# Redesigning a minibinder for a Cytophagales HsdR N-terminal domain protein

The target is a type I restriction enzyme HsdR N-terminal domain-containing protein from Cytophagales.

Target sequence: MSNKLTLNLPSFDYKIKQENGRPYILDVIRKKYIILEPEEWVRQHFIHYMLTSGYPKSLLKIERGHKYNTMAKRSDILAFSREGTPYLLVECKSPDVPITQKVFEQVANYNRIIKAPFLAVTNGMEHYFCKINFETNSFQMLDNLPAYC

Starting binder sequence: MSFREKLRRLLRAAERLLKALEGREVRGVRKELRKAIRYQRRKLRKGAKWDEQAVKNKLDFQFHRTRKRLERHRRRYRRELRELRRETKEFLS

Structure prediction before any mutation:
């Protein structure tokens, strides 16, 4: 049970267990062990990066998609404002998936439903952040993870 | 300044960076940057109808990605990267 790839994200004190010969990693948001795959490795790192950056744990949610109903829905981290509205939508990809313009645009299009004012797309090696202005339908790329306020 | 004028200024800054990019380690960035410039230059020539905000969004991402992929070379391309950032900001305003 060893981690395969060093990501461009802060390390954290992860917990891994074996079950039926497969590794599982503790997800502190969903409060259960999740099968450890490359994308999940990125997601868990990013969750902890958000937590150490001041995002309240109780205001993070992780959604799972249904393949048969709505096309594959990507697993997302969604941070909420203290008022309970969406704040930051994070899309995680495996490290071998390039973050291209098409990938970014797909996440932005999904965000038209969620309506978070901030987006992040990461593959664990590169991270892209933007601010959305819904009145003008504009994106403004940011250099860093948005501060939680 | 008109949308077309701001776009031409931005593309000139991007072209100056493109001309400065040399070497194997930046070949991928150079290729992507060239494609982005050529696409917009073609649309300018044809006088296409513009979704101006869509173009702004597209170029903001594309040139942000260019700057990010050149971060470890920032000293070498400092002037060109600074200019690209400035003209991108002006174009988006």
């Amino acid at each position: 049970m060893s981690n395969k790839l060093t990501l461009n994200l802060p390390s954290f004190d992860y917990k891994i267990k074996q079950e039926n010969g497969r590794p599982y990693i503790l997800d502190v948001i969903r409060k259960k062990y999740i099968i450890l795959e490359p994308e999940e490795w990125v997601r868990q790192h990013f969750i902890h990066y958000m937590l150490t950056s001041g995002y309240p744990k109780s205001l993070l949610k992780i959604e799972r998609g249904h393949k048969y109903n709505t096309m594959a829905k990507r697993s997302d981290i969604l941070a909420f404002s203290r008022e309970g509205t969406p704040y930051l939508l994070v899309e995680c990809k495996s490290p071998d998936v390039p973050i291209t313009q098409k990938v970014f645009e797909q996440v932005a299009n999904y965000n038209r439903i969620i309506k978070a004012p901030f987006l992040a797309v990461t593959n664990g090696m590169e991270h892209y952040f933007c601010k959305i202005n819904f009145e003008t339908n504009s994106f403004q790329m940011l250099d860093n993870l948005p501060a939680y306020c | 300044m008109s949308f077309r004028e701001k776009l031409r200024r931005l593309l000139r800054a991007a072209e100056r960076l493109l001309k400065a990019l040399e070497g194997r380690e930046v070949r991928g960035v150079r290729k992507e940057l060239r494609k982005a410039i050529r696409y917009q230059r073609r649309k300018l020539r044809k006088g296409a109808k513009w979704d101006e905000q869509a173009v702004k969004n597209k170029l903001d991402f594309q040139f942000h990605r260019t700057r990010k992929r050149l971060e470890r070379h920032r000293r070498r391309y400092r002037r060109e990267l600074r200019e690209l950032r400035r003209e991108t900001k002006e174009f988006l305003s």

All structures and binding effects described here are computed, not measured.

## Trial 1: R65M and R67K

With R65M and R67K in the binder's third helix, its predicted hold on the target is stronger. R65 forms a salt bridge with target E126 and hydrogen bonds with Y128 and the I99 backbone. M65 gives these up and simply rests against Y128, while K67 grazes target D143.

Other binder residues step in: R69 now reaches the I99 backbone and E126, and K58 pairs with target E105. This rearrangement may make up for the lost arginine, though neither replacement can be credited alone. Both enter the working design.

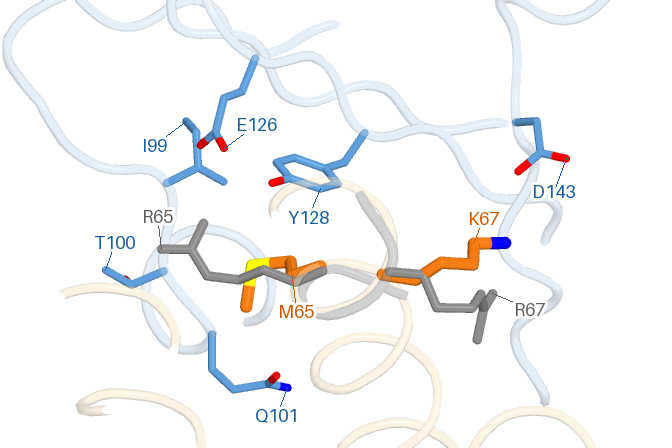
R65M and R67K near target I99, E126, Y128 and D143, with old side chains in gray, new ones in orange and target residues in blue. Only one of the repeated predictions is pictured each time, with dashes for its possible hydrogen bonds; the discussion ignores those that don't recur across predictions.

## Trial 2: Q53E and D60E

Variant Q53E/D60E is predicted to preserve affinity. Both positions lie on helix 3. E53 leans against target S138 just as the glutamine does. The longer E60 keeps the aspartate's contact with target M141 and hydrogen bonds to its backbone, with no evident benefit. The working design stays as it is.

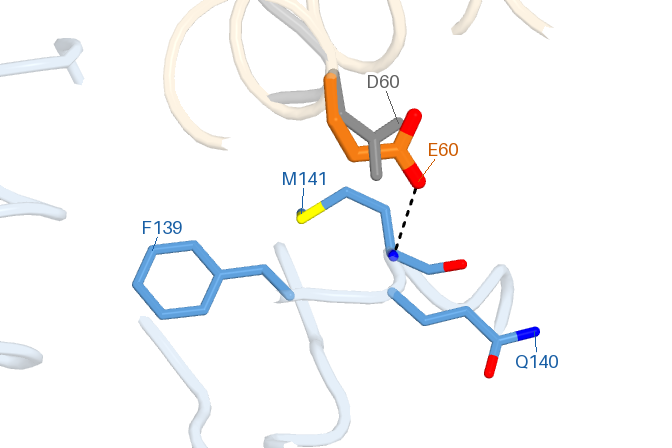
D60E beside target F139, Q140 and M141.

## Trial 3: Q40M

Here's the deal with Q40M: it is expected to bind the target better. Position 40 sits in helix 2, and neither glutamine nor methionine makes a lasting contact with the target, so the interface doesn't explain the gain. Methionine favors helices and might steady the binder's fold, but that is a guess. M40 is carried forward.

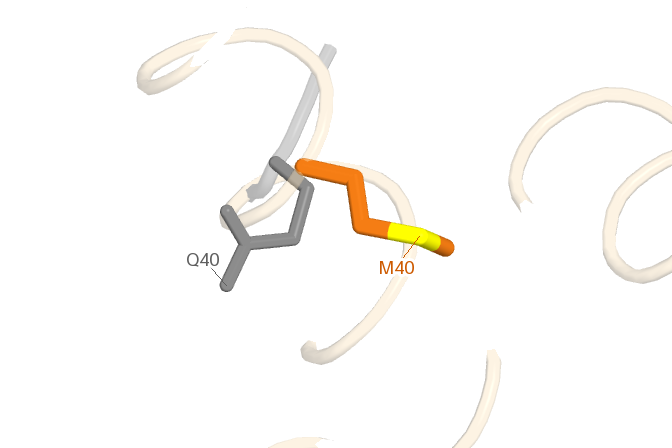
Q40M, with no target residue close enough to draw.

## Trial 4: R45K

In the R45K variant, the binder's modelled grip is essentially unchanged. The replacement swaps one positive side chain for another in a loop that doesn't engage the target. Elsewhere, binder H64 picks up a hydrogen bond to the backbone of target L142, without a clear payoff. The working design keeps R45.

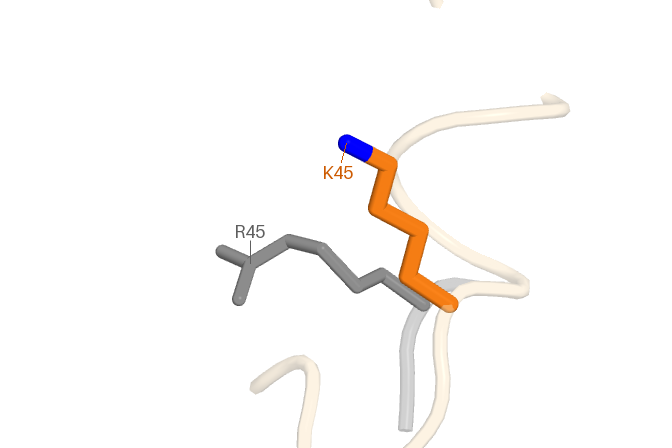
R45K, with no target residue in drawing range.

## Trial 5: E5K

Variant E5K comes out as affinity-preserving in the predictions. It reverses a charge in helix 1, but neither side chain settles against the target, which probably explains the indifference. The replacement is not kept.

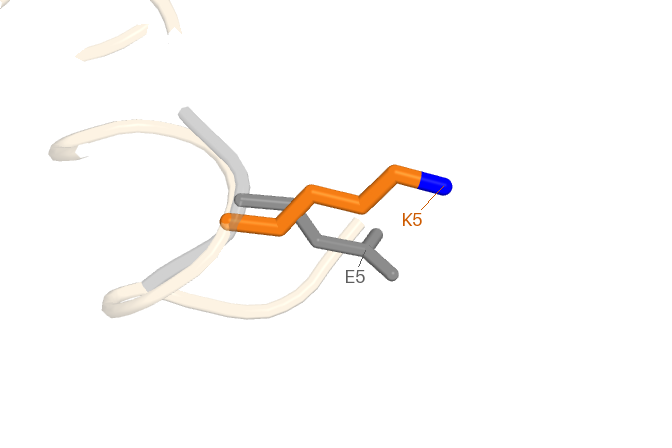
E5K, shown without target residues because none is nearby.

## Trial 6: N57M and D60Q

As for N57M with D60Q, this variant is predicted to bind worse. Binder N57, on helix 3, hydrogen bonds to the backbone of target N137 and F139, both in a strand. Methionine still touches S138 and F139, but it has no amide to make those bonds. Binder Q53 also loses touch with S138.

Q60 keeps the aspartate's hydrogen bond to the M141 backbone and adds one to that of F139, yet the pair still falls short. Losing the asparagine's bonds is a plausible cause, although the two replacements aren't separated here. Both are dropped.

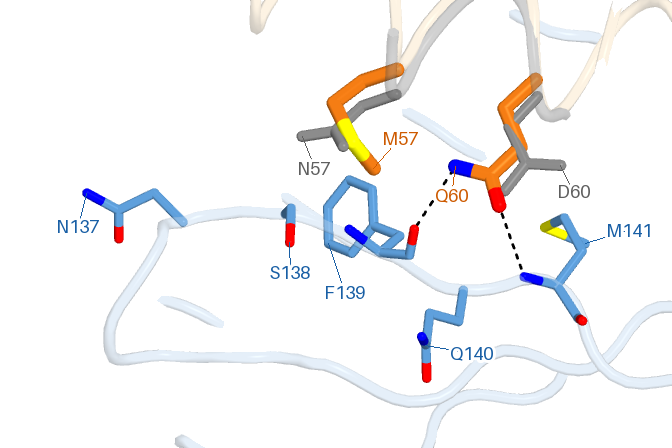
N57M and D60Q alongside target residues N137 through M141.

## Trial 7: D60A and F61Y

With D60A and F61Y, the computed hold on the target is much weaker. Alanine loses the aspartate's hydrogen bond to the M141 backbone and only skims that target residue. Next door, F61 nestles among target T100, Q101, F104, Y128 and M141, and tyrosine keeps all of these except T100.

The added hydroxyl may be unwelcome in this largely hydrophobic patch, since burying a polar group without a partner is costly. This trial alone can't divide the blame, and neither replacement is kept.

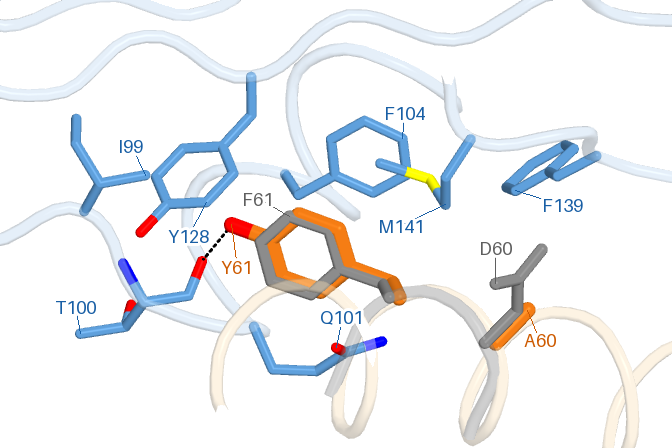
D60A and F61Y among target T100, Q101, F104, Y128, F139 and M141.

## Trial 8: F61L

Variant F61L is predicted to lower affinity. Leucine still reaches target Q101, F104 and M141, but loses T100 and Y128. Binder M65 now touches T100, while D60 lets go of the M141 backbone.

As a lone replacement, this speaks directly to position 61. Being hydrophobic appears not to be enough, and the broad, flat phenylalanine ring probably fills the space between the target's aromatic residues better. F61 stays.

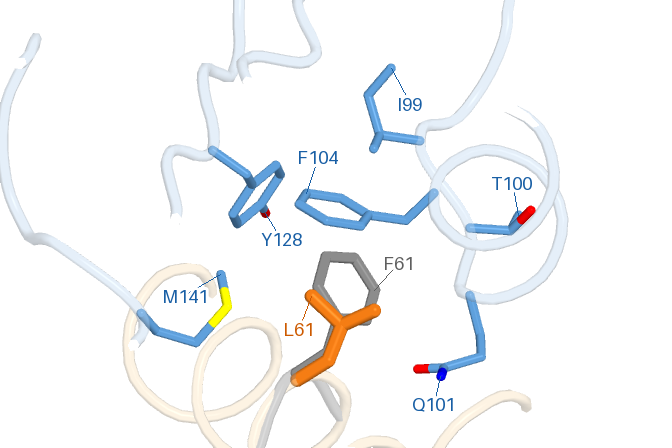
F61L surrounded by target T100, Q101, F104, Y128 and M141.

## Trial 9: V26L and D60A

The story with V26L and D60A is better predicted binding. Position 26 is in a loop and stays clear of the target with either side chain. A60 again gives up the bond to the M141 backbone, only brushing target F139 and M141, while binder H64 gains a hydrogen bond to the L142 backbone.

Alanine suits a helix and avoids holding a charge against hydrophobic residues, which could help, but L26 may contribute too. The aspartate's bond is evidently dispensable here, which makes F61Y the likelier culprit in trial 7. Both replacements join the working design.

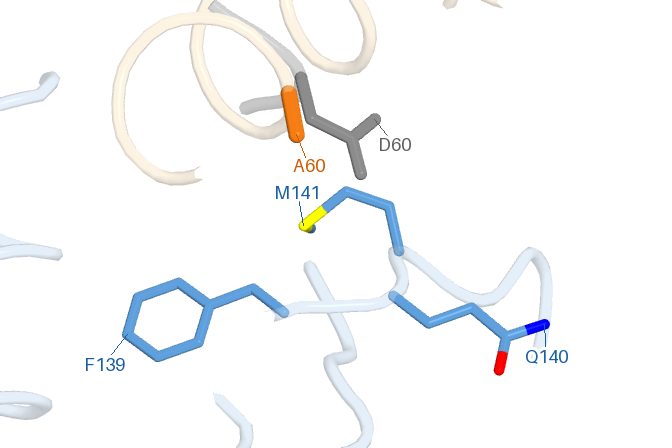
D60A facing target F139, Q140 and M141.

## Trial 10: L11A

In the L11A variant, the binder is expected to hold the target about as well as before. Neither residue at this helix 1 position makes a persistent target contact, so trimming the side chain takes nothing directly from the interface. The working design retains L11.

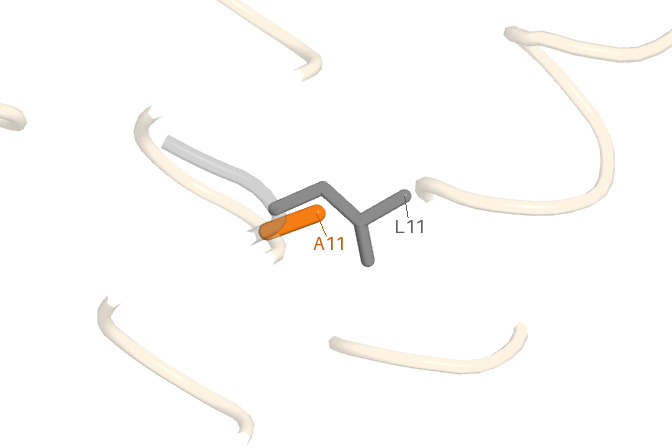
L11A, with no target residue near enough to appear.

## Trial 11: R8K and E90K

Variant R8K/E90K is computed to leave affinity about level. R8K conserves a positive charge in helix 1, and E90K reverses a negative one in helix 4. Neither position engages the target before or after, and the extra positive charge brings no apparent advantage. Neither replacement is adopted.

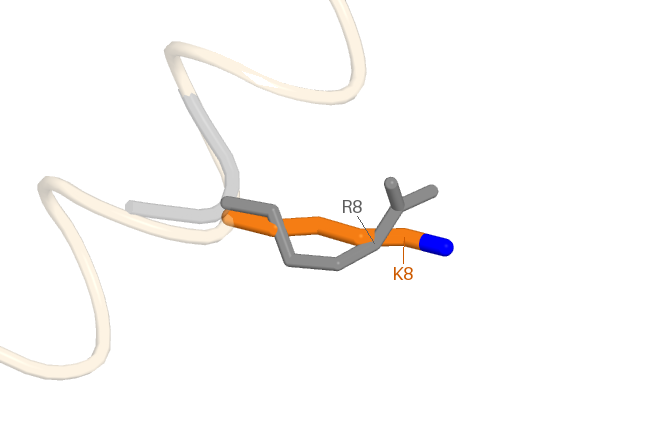
R8K, with no target residue close enough to show.

## Trial 12: N57Q and R69K

Here's how N57Q with R69K fares: predicted binding is far worse. Both replacements look conservative. Yet glutamine, one carbon longer than asparagine, loses the hydrogen bonds to the backbone of target N137 and F139, retaining only contact with F139. Lysine keeps the salt bridge with target E126 but not the arginine's bonds to Y128 and the I99 backbone.

Binder F61 and H64 also come away from Y128, and Q53 from S138, though F61 gains F139 and M65 gains T100. Side-chain length and shape seem to matter beyond polarity or charge. The working design is unchanged.

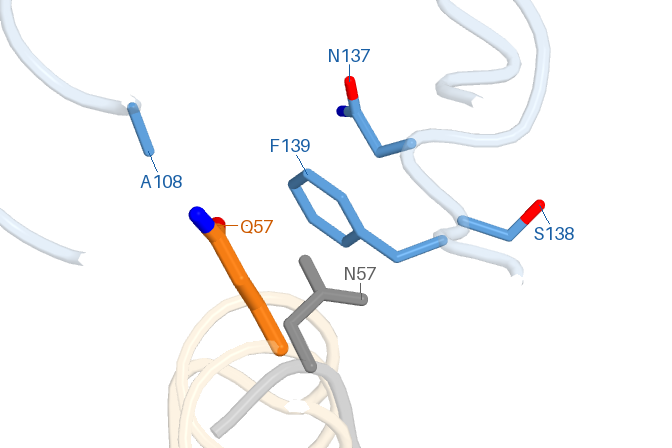
N57Q near target A108, N137, S138 and F139.

## Trial 13: Y39E and R78P

With Y39E and R78P, the modelled hold on the target stays about the same. These positions, in helices 2 and 4, have no regular contact with the target in either version. Proline usually disrupts a helix, so a neutral prediction is no assurance that the fold is unharmed. Neither replacement is carried forward.

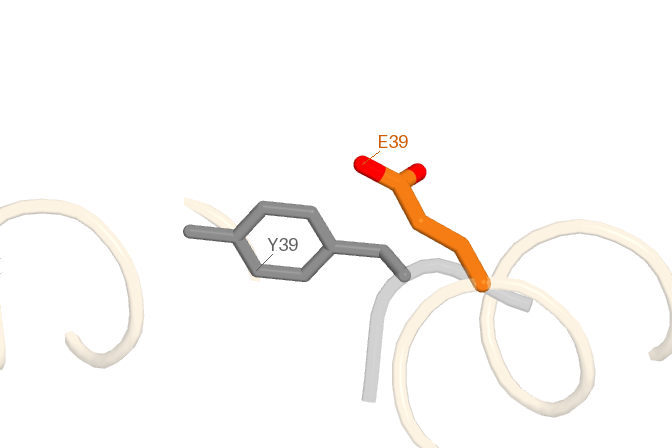
Y39E, with no target residue within drawing distance.

## Trial 14: Q53L and R69E

Variant Q53L/R69E is predicted to lower affinity sharply. Glutamate at 69 loses all of the arginine's contacts, as might be expected of a negative charge placed near target E126. The binder also settles into a different position. Where Q53 touches target N137 and S138, L53 meets R112, F134, N137 and F139.

New contacts form, including a salt bridge from binder D51 to target R112 and a hydrogen bond from binder K56 to the N137 backbone. But N57 loses its backbone bonds. Either replacement could drive the move, and both are discarded.

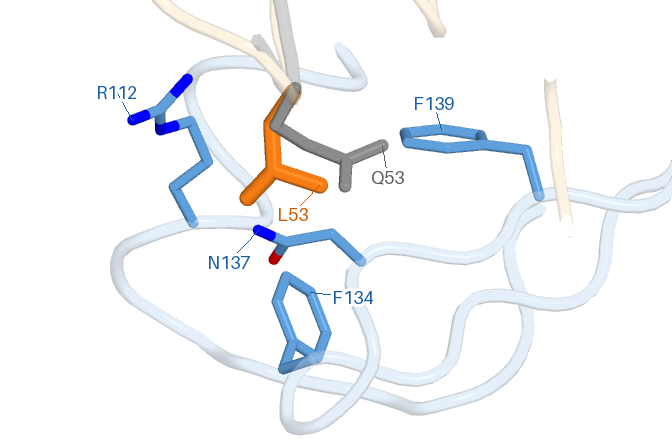
Q53L with target R112, F134, N137 and F139, the old binder overlaid on the new pose.

## Trial 15: N57Q and H64F

As for N57Q with H64F, it is expected to bind far worse. Q57 again fails to bond with the backbone of target N137 and F139, and binder Q53 slips off S138. Further along helix 3, F64 lies against target Y128, M141 and L142, but its ring cannot make the histidine's hydrogen bond to the L142 backbone.

N57Q has now appeared in two large setbacks with different partners, which casts suspicion on it without clearing H64F. Neither is kept.

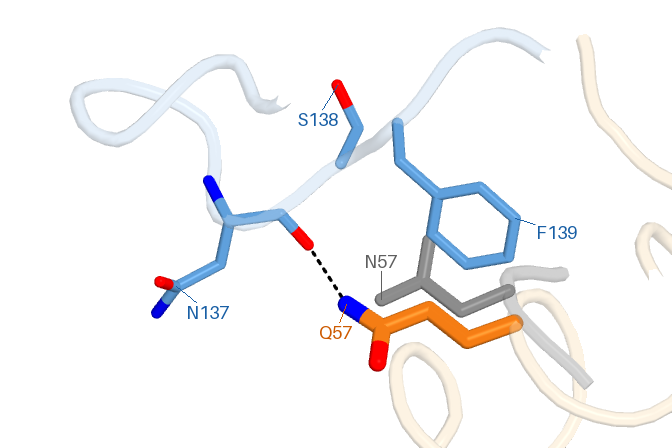
N57Q next to target N137, S138 and F139.

## Trial 16: A60D and H73F

In the A60D/H73F variant, the binder's predicted grip is weaker. Aspartate restores the hydrogen bond to the backbone of target M141 and sits more closely against that residue than alanine does. Position 73, in a loop, stays off the target as either histidine or phenylalanine.

The result fits trial 9 in suggesting that this bond may not repay the cost of shielding a charge from water, though H73F could be responsible instead. The working design keeps A60 and H73.

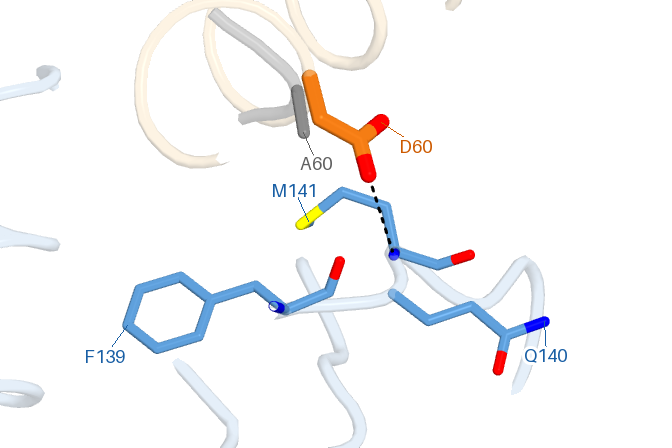
A60D opposite target F139, Q140 and M141.

## Trial 17: H64V and R69W

Variant H64V/R69W carries a large predicted loss of affinity. Valine still touches target Y128 and M141 but cannot hydrogen bond to the L142 backbone. Tryptophan only grazes Y128, surrendering the arginine's salt bridge with E126 and its bonds to Y128 and the I99 backbone.

The backbone of binder K58 gains a hydrogen bond to target Q101, while Q53 loses contact with N137. Hydrophobic side chains seem poor substitutes for these polar links, though each replacement's share is unknown. Both are dropped.

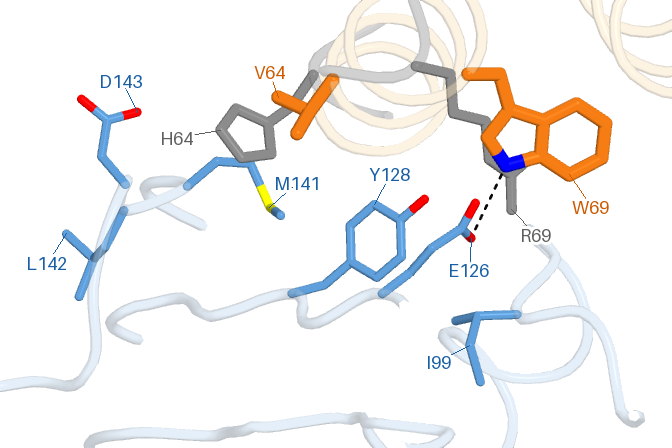
H64V and R69W near target I99, E126, Y128, M141, L142 and D143.

## The final design

The best design is the one from trial 9, carrying V26L, Q40M, D60A, R65M and R67K. It is predicted to bind far better than the starting design, and its interface is modelled with confidence.

Final binder sequence: MSFREKLRRLLRAAERLLKALEGRELRGVRKELRKAIRYMRRKLRKGAKWDEQAVKNKLAFQFHMTKKRLERHRRRYRRELRELRRETKEFLS

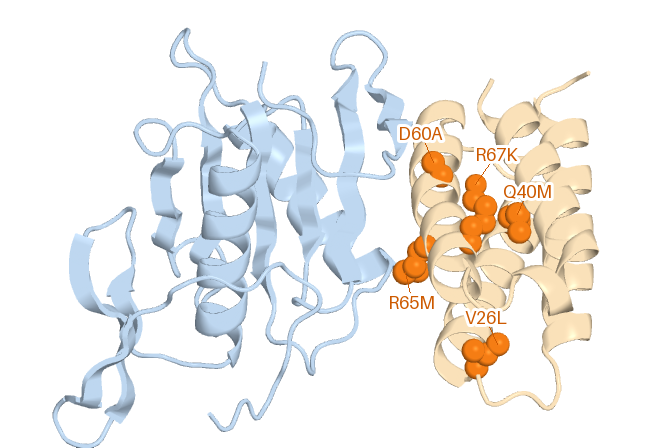
The whole final complex, with the target in pale blue, the binder in pale orange and side chains that differ from the start as orange spheres.

## What this target wants from a binder

The predictions favor an interface carried by helix 3, with a hydrophobic center and well-placed polar groups around it. At binder position 61 they favor phenylalanine, set against target Q101, F104, Y128 and M141. Leucine does worse there, and tyrosine looks unpromising. M65 adds nonpolar contact with Y128.

On one side, position 57 appears to need asparagine's short amide to reach the backbone of target N137 and F139. On the other, arginine at 69 links target E126, Y128 and the I99 backbone, while histidine at 64 combines ring contact with a bond to the L142 backbone. Every variant replacing one of these residues fares worse, though always alongside a second replacement. Supporting contacts come from binder K58 to target E105, K68 to the H127 backbone and Y128, Q53 to N137 and S138, and E32 to T100.

A small alanine serves at position 60, where extra hydrogen bonds bring no evident reward. Most replacements away from the interface change little, with Q40M an unexplained exception. Above all, the predictions argue against shrinking F61, lengthening N57, or trading the hydrogen bonds of H64 and R69 for hydrophobic contact or charge alone.